Mutational analysis of a minibinder against a putative enzyme from Alphaproteobacteria

The target is a putative enzyme from Alphaproteobacteria, or possibly one domain of it: MQLETERLILRPWQRQDRKPFAAINAEPDVVRYLNPLSDEQSNAMLDRIDLHFEDHGWGFWALEEKASGALIGMCGLAKVSPALPFAPAVEIGWRLSASRHGAGYAREAAERSLDFAFNDLKLDRIVSFTVPANSNSWGLMRRLGMNRIGEFDHPNLAEGHPLRRHVLYELRSSNGI

The starting design is a 64-residue minibinder: MSELIKQLIKHLEETKEASKTKTKKERREVMREVFALVDKYPPEFYGVPQVMRAFNDILEELNK

Folding the sequences together gives this model.
């Protein structure tokens, strides 16, 4: 399943995406509020994403910039881990190369992903979450119309980890109800 | 190293070996099971280098 915006192609991942995506995951400004990923961890992330696409036909899309043909990041939808306290749910997330920050690409991709979630998948709600210090990320959640509904400790991070506490945002569908 | 960590590493290594004779479709199913298994363990297990090595090794095998 492929989606499109004015400037972006949202597509399934390809083998040639692995090296450029690992480079994006090595950028300090990209991973400031995340756990840094080794090349192997970046590839494992893509293995999980590929399985999600195999199972559902949608997922966290590779973002291709139309003008350059370059892989510039990731944006899309995923079923959350059942370990999360608000599961079952579908999350929206994004991650862009720092060179493409500030150009509205994350919002453009996220709006297209939300349109797919509500109009094609007919979902009732979408969640997103990040650490409180990542104000750029939760700021975008608010501009997308999401509301903060709580906090939680991410189960993949040990007690005391500085990135453990997350803020949780939610957007409910406005379609027909 | 706790006994649970040793058991996880052994399980991942044995699963990797067993996967060498599996079809690509079967390897995809094994990959789903590996992710489900790893997700059940406490997060401190991911800080153990031997666990990460065993995990990365099986993913490499399953992608062949």
């Amino acid at each position: 399943m492929q989606l499109e915006t004015e400037r972006l192609i949202l597509r399934p991942w390809q083998r040639q995406d692995r090296k450029p995506f690992a480079a994006i995951n090595a950028e300090p400004d990209v991973v400031r509020y995340l756990n840094p990923l080794s090349d192997e961890q970046s590839n494992a992330m893509l293995d999980r994403i590929d399985l999600h696409f195999e199972d559902h036909g949608w997922g966290f899309w590779a973002l291709e910039e139309k003008a350059s043909g370059a892989l510039i990041g990731m944006c899309g939808l995923a079923k959350v881990s059942p370990a999360l306290p608000f599961a079952p749910a579908v999350e929206i997330g994004w991650r862009l190369s720092a060179s493409r920050h500030g150009a509205g690409y994350a919002r453009e991709a996220a709006e297209r992903s939300l349109d797919f979630a509500f109009n094609d998948l007919k979902l009732d709600r979408i969640v997103s979450f990040t650490v409180p210090a990542n104000s750029n990320s939760w700021g975008l959640m608010r501009r997308l119309g999401m509301n903060r509904i709580g906090e939680f400790d991410h189960p993949n991070l040990a007690e005391g980890h500085p990135l453990r506490r997350h803020v949780l945002y939610e957007l409910r569908s406005s379609n027909g109800i | 190293m706790s006994e649970l960590i040793k058991q996880l590493i052994k399980h991942l290594e044995e699963t990797k070996e067993a996967s060498k004779t599996k079809t690509k479709k079967e390897r995809r199913e094994v990959m789903r099971e590996v992710f489900a298994l790893v997700d059940k363990y406490p997060p401190e297990f991911y800080g153990v280098p031997q666990v990460m090595r065993a995990f990365n090794d099986i993913l490499e095998e399953l992608n062949k």

All structures and changes in binding described here are predictions, and none has been measured.

Round 1 introduces N56L at a binder position where asparagine rests against target E40. The modelled interaction gets stronger, and the variant becomes the incumbent, the best design so far and the base for further mutation. The leucine lies against both E40 and Q41 of the target, probably because its nonpolar surface suits the aliphatic stems of these side chains. Nearby, binder R53 gains a salt bridge to E40, although binder E60 also comes close to that like charge.

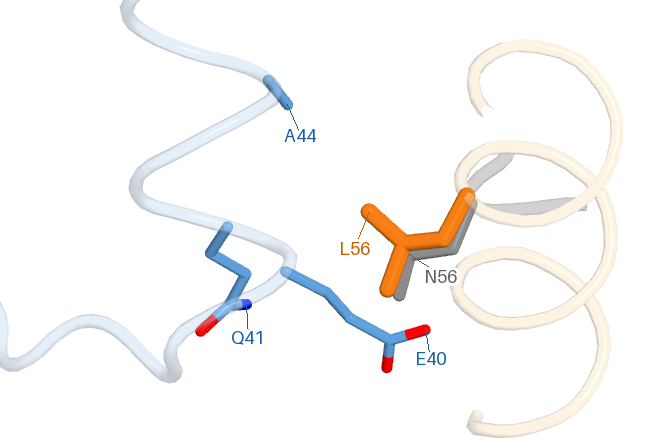
N56L is shown with target E40, Q41 and A44, with the old side chain in gray, the new one in orange and the target residues in blue. Dashes in these pictures mark polar contacts in a single prediction; some don't hold up in repeat predictions, and the text doesn't count them.

Round 2 tests N63Q, lengthening a binder side chain that hydrogen bonds to target D47. The mutation is expected to reduce affinity and is dropped. Glutamine keeps the hydrogen bond and adds packing against D47, so the contacts do not explain the loss. A longer, more flexible side chain may simply cost more to hold in place.

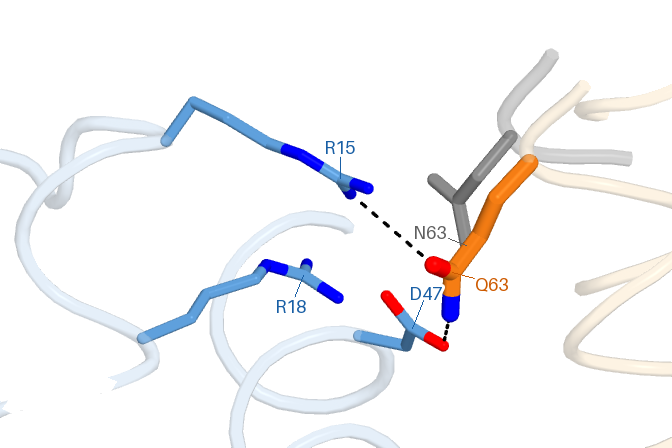
N63Q is shown with target R15, R18 and D47.

Round 3 applies R32N+R53M. In the incumbent, R32 lies over target L51 and forms salt bridges with E54 and D55, while R53 pairs with target E40. The modelled interaction gets much weaker, and neither mutation is kept. The variant cannot be placed reliably on the target, so its contacts are unknown. Removing positive charges that face an acidic surface is a plausible cause, but this round cannot divide the effect between the mutations.

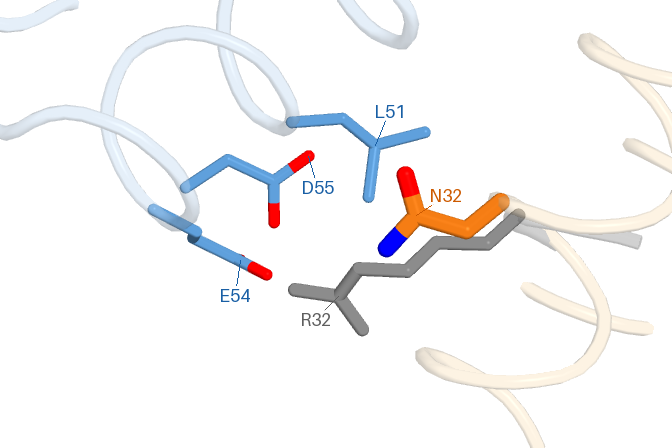
R32N is shown with target L51, E54 and D55.

In round 4, M31I replaces a binder methionine that sits against target D47 and L51. Predicted affinity is essentially unchanged, and the incumbent keeps M31. The shorter, branched isoleucine only grazes the same residues, which suggests that a hydrophobic side chain of similar volume can serve here even with looser contact.

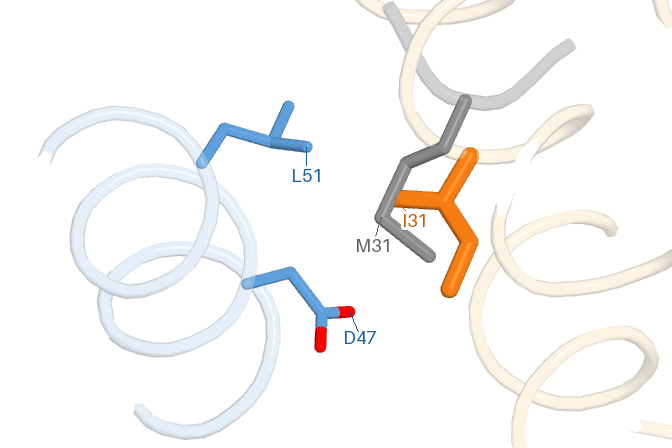
M31I is shown with target D47 and L51.

Round 5 tests R28L+D39R, altering the salt bridges from binder R28 to target E54 and from binder D39 to target R48. The pair is expected to reduce affinity sharply and is discarded. L28 settles against target L51 and E54, while R39 touches target P82 and brings a positive charge close to R48. Elsewhere, binder P43 gains contact with target P155, but binder R32 loses its bridge to E54 and binder F55 leaves target A44. Turning attraction into repulsion at R48 is a likely contributor, though neither mutation is tested alone.

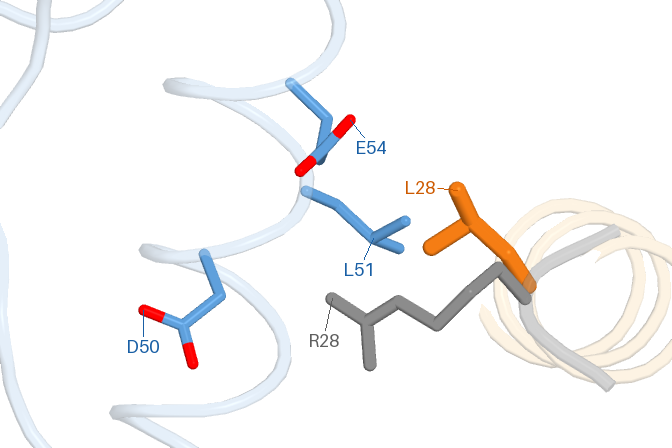
R28L is shown with target D50, L51 and E54.

Round 6 returns with M31S to the binder methionine that contacts target D47 and L51. The modelled interaction becomes far weaker, so M31 stays. Serine makes only marginal contact with L51. Since isoleucine also touches lightly and is tolerated, the difference probably lies in the hydrophobic bulk that a small polar residue lacks.

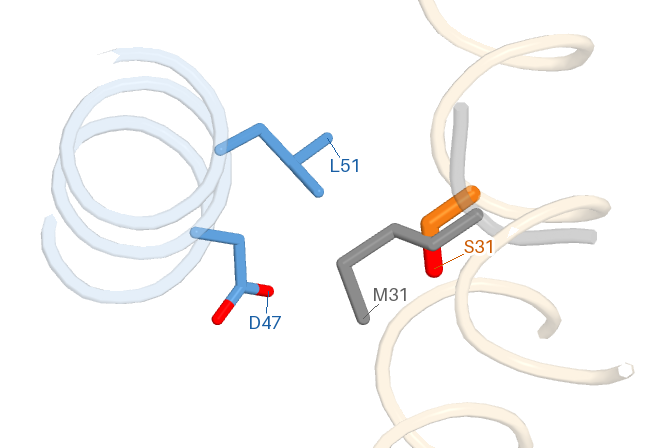
M31S is shown with target D47 and L51.

Round 7 introduces M31Y+L59N, changing both the binder methionine beside target D47 and L51 and the binder leucine that covers target A44. A large reduction in affinity is expected, and the incumbent stands. No dependable bound arrangement emerges for this variant. Tyrosine may be too large for its site, or asparagine too polar for the alanine methyl group, and both could contribute.

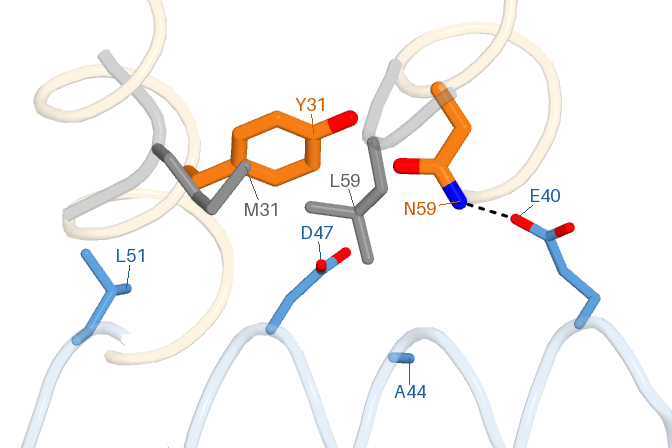
M31Y+L59N is shown with target E40, A44, D47 and L51.

In round 8, F55Y adds a hydroxyl to a binder ring that contacts target A44. The modelled interaction gets weaker, and F55 is retained. Tyrosine only brushes target A44 and R48. Its hydroxyl finds no hydrogen-bond partner on the target and may push the ring away from a position that suits phenylalanine.

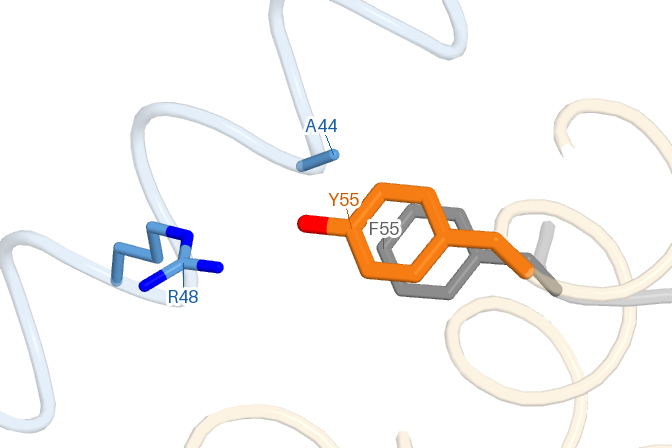
F55Y is shown with target A44 and R48.

Round 9 applies I5S+R28H. Binder I5, in the first helix, has no persistent contact with the target, whereas binder R28 forms a salt bridge with target E54. Together the mutations are expected to enhance affinity, and both join N56L in the incumbent. S5 also stays clear of the target, and H28 lies against E54 and hydrogen bonds to it. Binder P43 reaches target P155, binder N63 gains a hydrogen bond to target R15, and binder D57 approaches the like charge of target E40. Binder M31 and F55 lose their packing with target L51 and A44, respectively. These mixed changes offer no clear reason for the gain, and this round alone cannot assign it to either mutation.

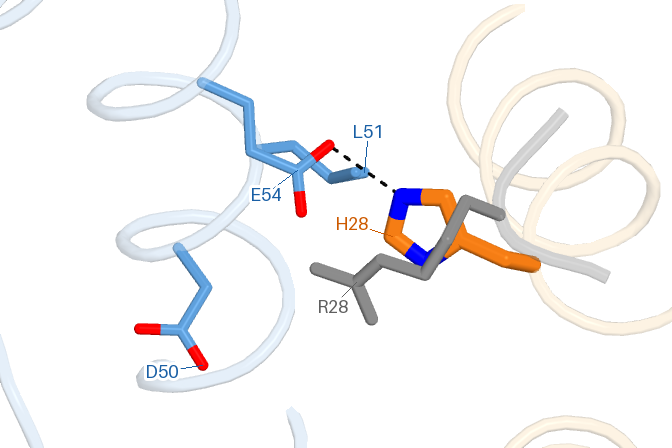
R28H is shown with target D50, L51 and E54.

Round 10 tests M31H+V38D. In the current incumbent, M31 rests on target D47 and V38 just reaches target R48. The modelled interaction weakens, and the pair is set aside. H31 hydrogen bonds to D47, and D38 forms a salt bridge with R48. Contacts with the target loops also shift: binder D39 meets P82 and binder P42 meets A83 and P155, while binder P43 leaves P155 and N156. The hydrogen bond from binder N63 to target R15 disappears. The new polar pairs may not repay the cost of stripping water from them at formerly hydrophobic positions.

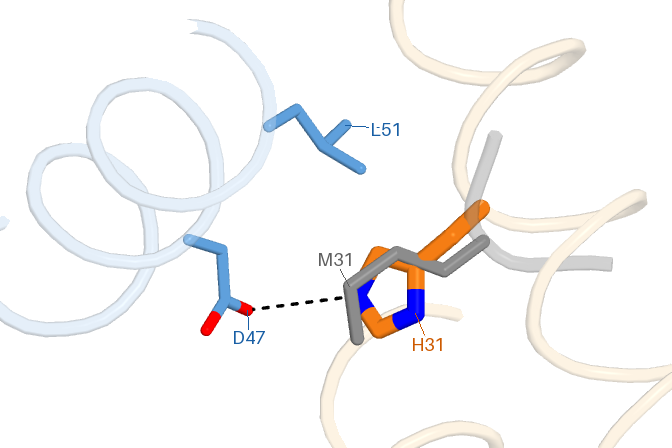
M31H is shown with target D47 and L51.

In round 11, F35Y modifies the binder ring that lies across target D47, R48 and L51. This mutation is expected to reduce affinity greatly and is not carried forward. Tyrosine remains against R48 and L51 and hydrogen bonds to the backbone of target A44, but no longer covers D47. Among other shifts, binder M31 regains target L51 and binder P43 loses target P155 and N156. The site probably fits phenylalanine closely enough that burying an added hydroxyl costs more than its hydrogen bond returns.

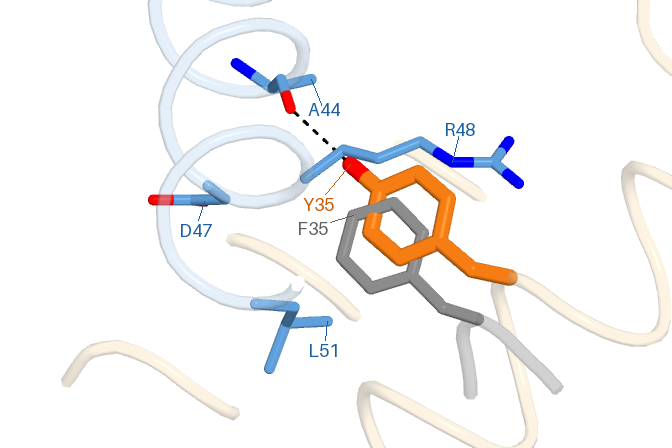
F35Y is shown with target A44, D47, R48 and L51.

Round 12 introduces H28R, reverting the binder histidine that touches and hydrogen bonds to target E54. The modelled interaction gets stronger, giving a new incumbent that carries I5S+N56L. Arginine restores the salt bridge to E54, and a full positive charge likely suits this carboxylate better than a mostly neutral histidine. Binder M31 again contacts target L51, and binder D39 adds a hydrogen bond to target S81 and packing with P82. Binder D57 is no longer close to target E40, while binder P43 leaves target P155 and N156. Because this design differs from the round 1 incumbent only by I5S, the gain in round 9 appears to come from the serine, for reasons that its lack of target contact leaves unexplained.

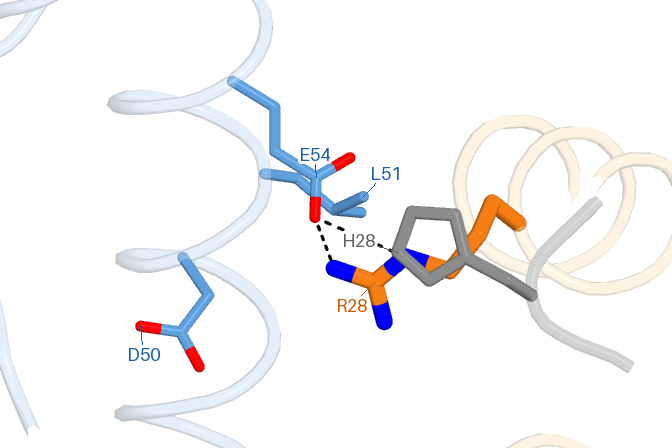
H28R is shown with target D50, L51 and E54.

Round 13 applies M52L+L56K. Binder M52 makes glancing contact with target Q41, and binder L56 lies against target E40 and Q41. The result is a much weaker modelled interaction, and the incumbent is retained. L52 remains at the margin of Q41, while K56 keeps contact only with E40 and forms no salt bridge to it. Binder D39 loses target S81 and P82, and binder P42 loses target P155, although binder P43 regains target N156. Loss of the leucine's nonpolar packing would agree with round 1, but a contribution from M52L cannot be excluded.

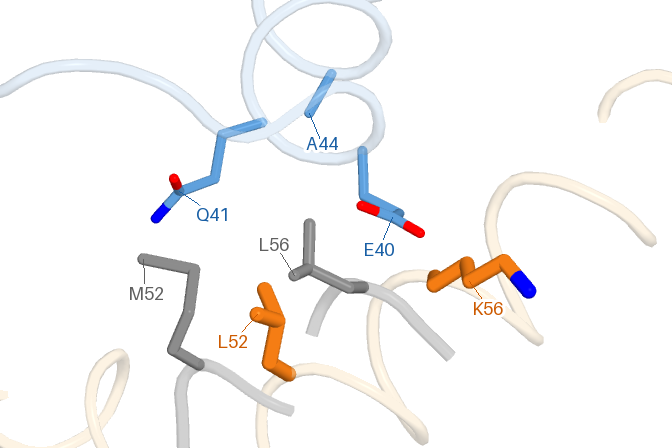
M52L+L56K is shown with target E40, Q41 and A44.

Round 14 tests F35A+D39N. Binder F35 spans target D47, R48 and L51, and binder D39 pairs with target R48, hydrogen bonds to S81 and touches P82. Affinity is expected to fall steeply, so both mutations are rejected. The predicted placement is too uncertain for contacts to be assigned. The pair removes a large nonpolar surface and a complementary charge, which together probably leave target R48 poorly engaged.

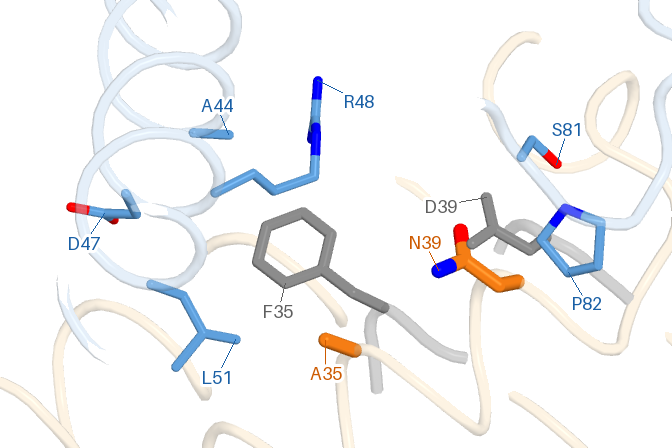
F35A+D39N is shown with target A44, D47, R48, L51, S81 and P82.

In round 15, R32Y replaces the binder arginine that covers target L51 and forms salt bridges with E54 and D55. The modelled interaction gets weaker, and R32 stays. Tyrosine lies against L51 and D55 and hydrogen bonds to D55 and the L51 backbone, while binder R28 adds packing with E54. These neutral contacts apparently do not make up for charge pairing at this acidic end of the target helix.

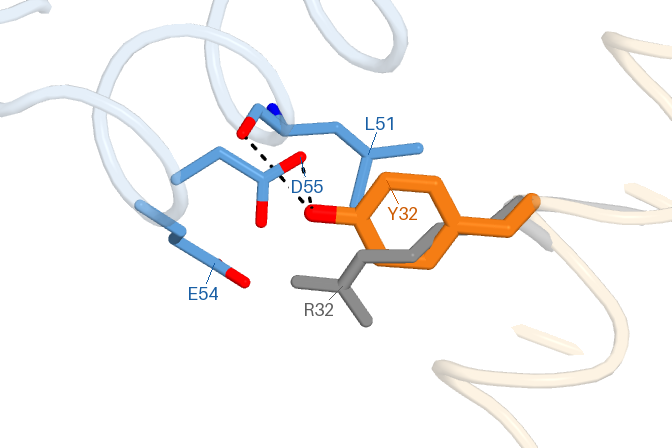
R32Y is shown with target L51, E54 and D55.

Round 16 introduces R53Q at the binder arginine that pairs with target E40. No appreciable change in affinity is expected, and the incumbent keeps R53. Glutamine scarcely reaches E40, so the salt bridge seems to contribute little. This points toward R32N as the larger problem in round 3, although the methionine tried there at position 53 need not behave like glutamine.

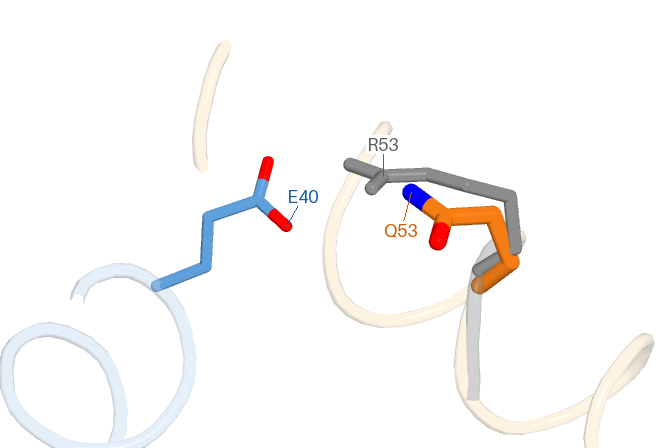
R53Q is shown with target E40.

The best design overall is the round 12 incumbent, I5S+N56L. Its modelled interaction is much stronger than that of the starting design, and its interface is predicted with confidence. Its sequence is: MSELSKQLIKHLEETKEASKTKTKKERREVMREVFALVDKYPPEFYGVPQVMRAFLDILEELNK

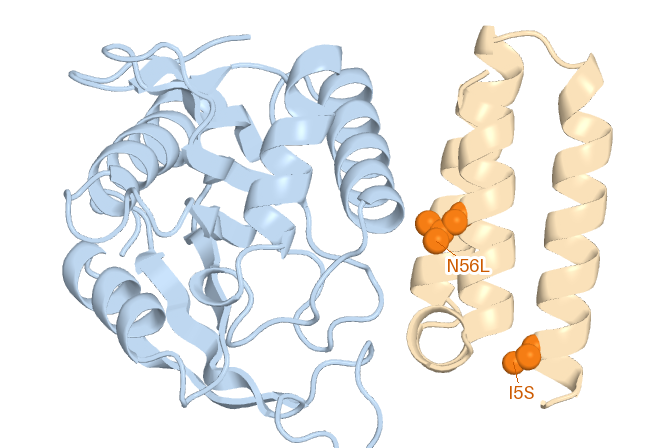
The whole final complex is shown with the target in pale blue, the binder in pale orange and the side chains changed by I5S+N56L as orange spheres.

The predictions favor a binder that lays nonpolar side chains along the target helix from E40 to D55 and borders them with complementary charges. At the centre, binder position 35 is best served by phenylalanine over target D47, R48 and L51, with a medium-sized hydrophobic residue, methionine or isoleucine, beside it at position 31. Leucine at binder position 56 suits the stems of target E40 and Q41, and binder F55 and L59 cover target A44. Around this strip, arginine is preferred at binder positions 28 and 32, facing the acidic patch of target E54 and D55, and asparagine is preferred to glutamine at position 63, facing target D47. Aspartate at binder position 39 complements target R48, although the evidence for D39, like that for L59, comes only from paired mutations. Binder position 53 tolerates glutamine, and serine is favored over isoleucine at position 5, away from the interface.

The predictions argue against a small polar residue at binder position 31, a hydroxyl on either ring at 35 or 55, and loss of the charge at 32. With less certainty, they also disfavor positive residues at 39 and 56. Across these variants, a new hydrogen bond or salt bridge is not expected to enhance affinity if it comes at the expense of well-fitted nonpolar packing.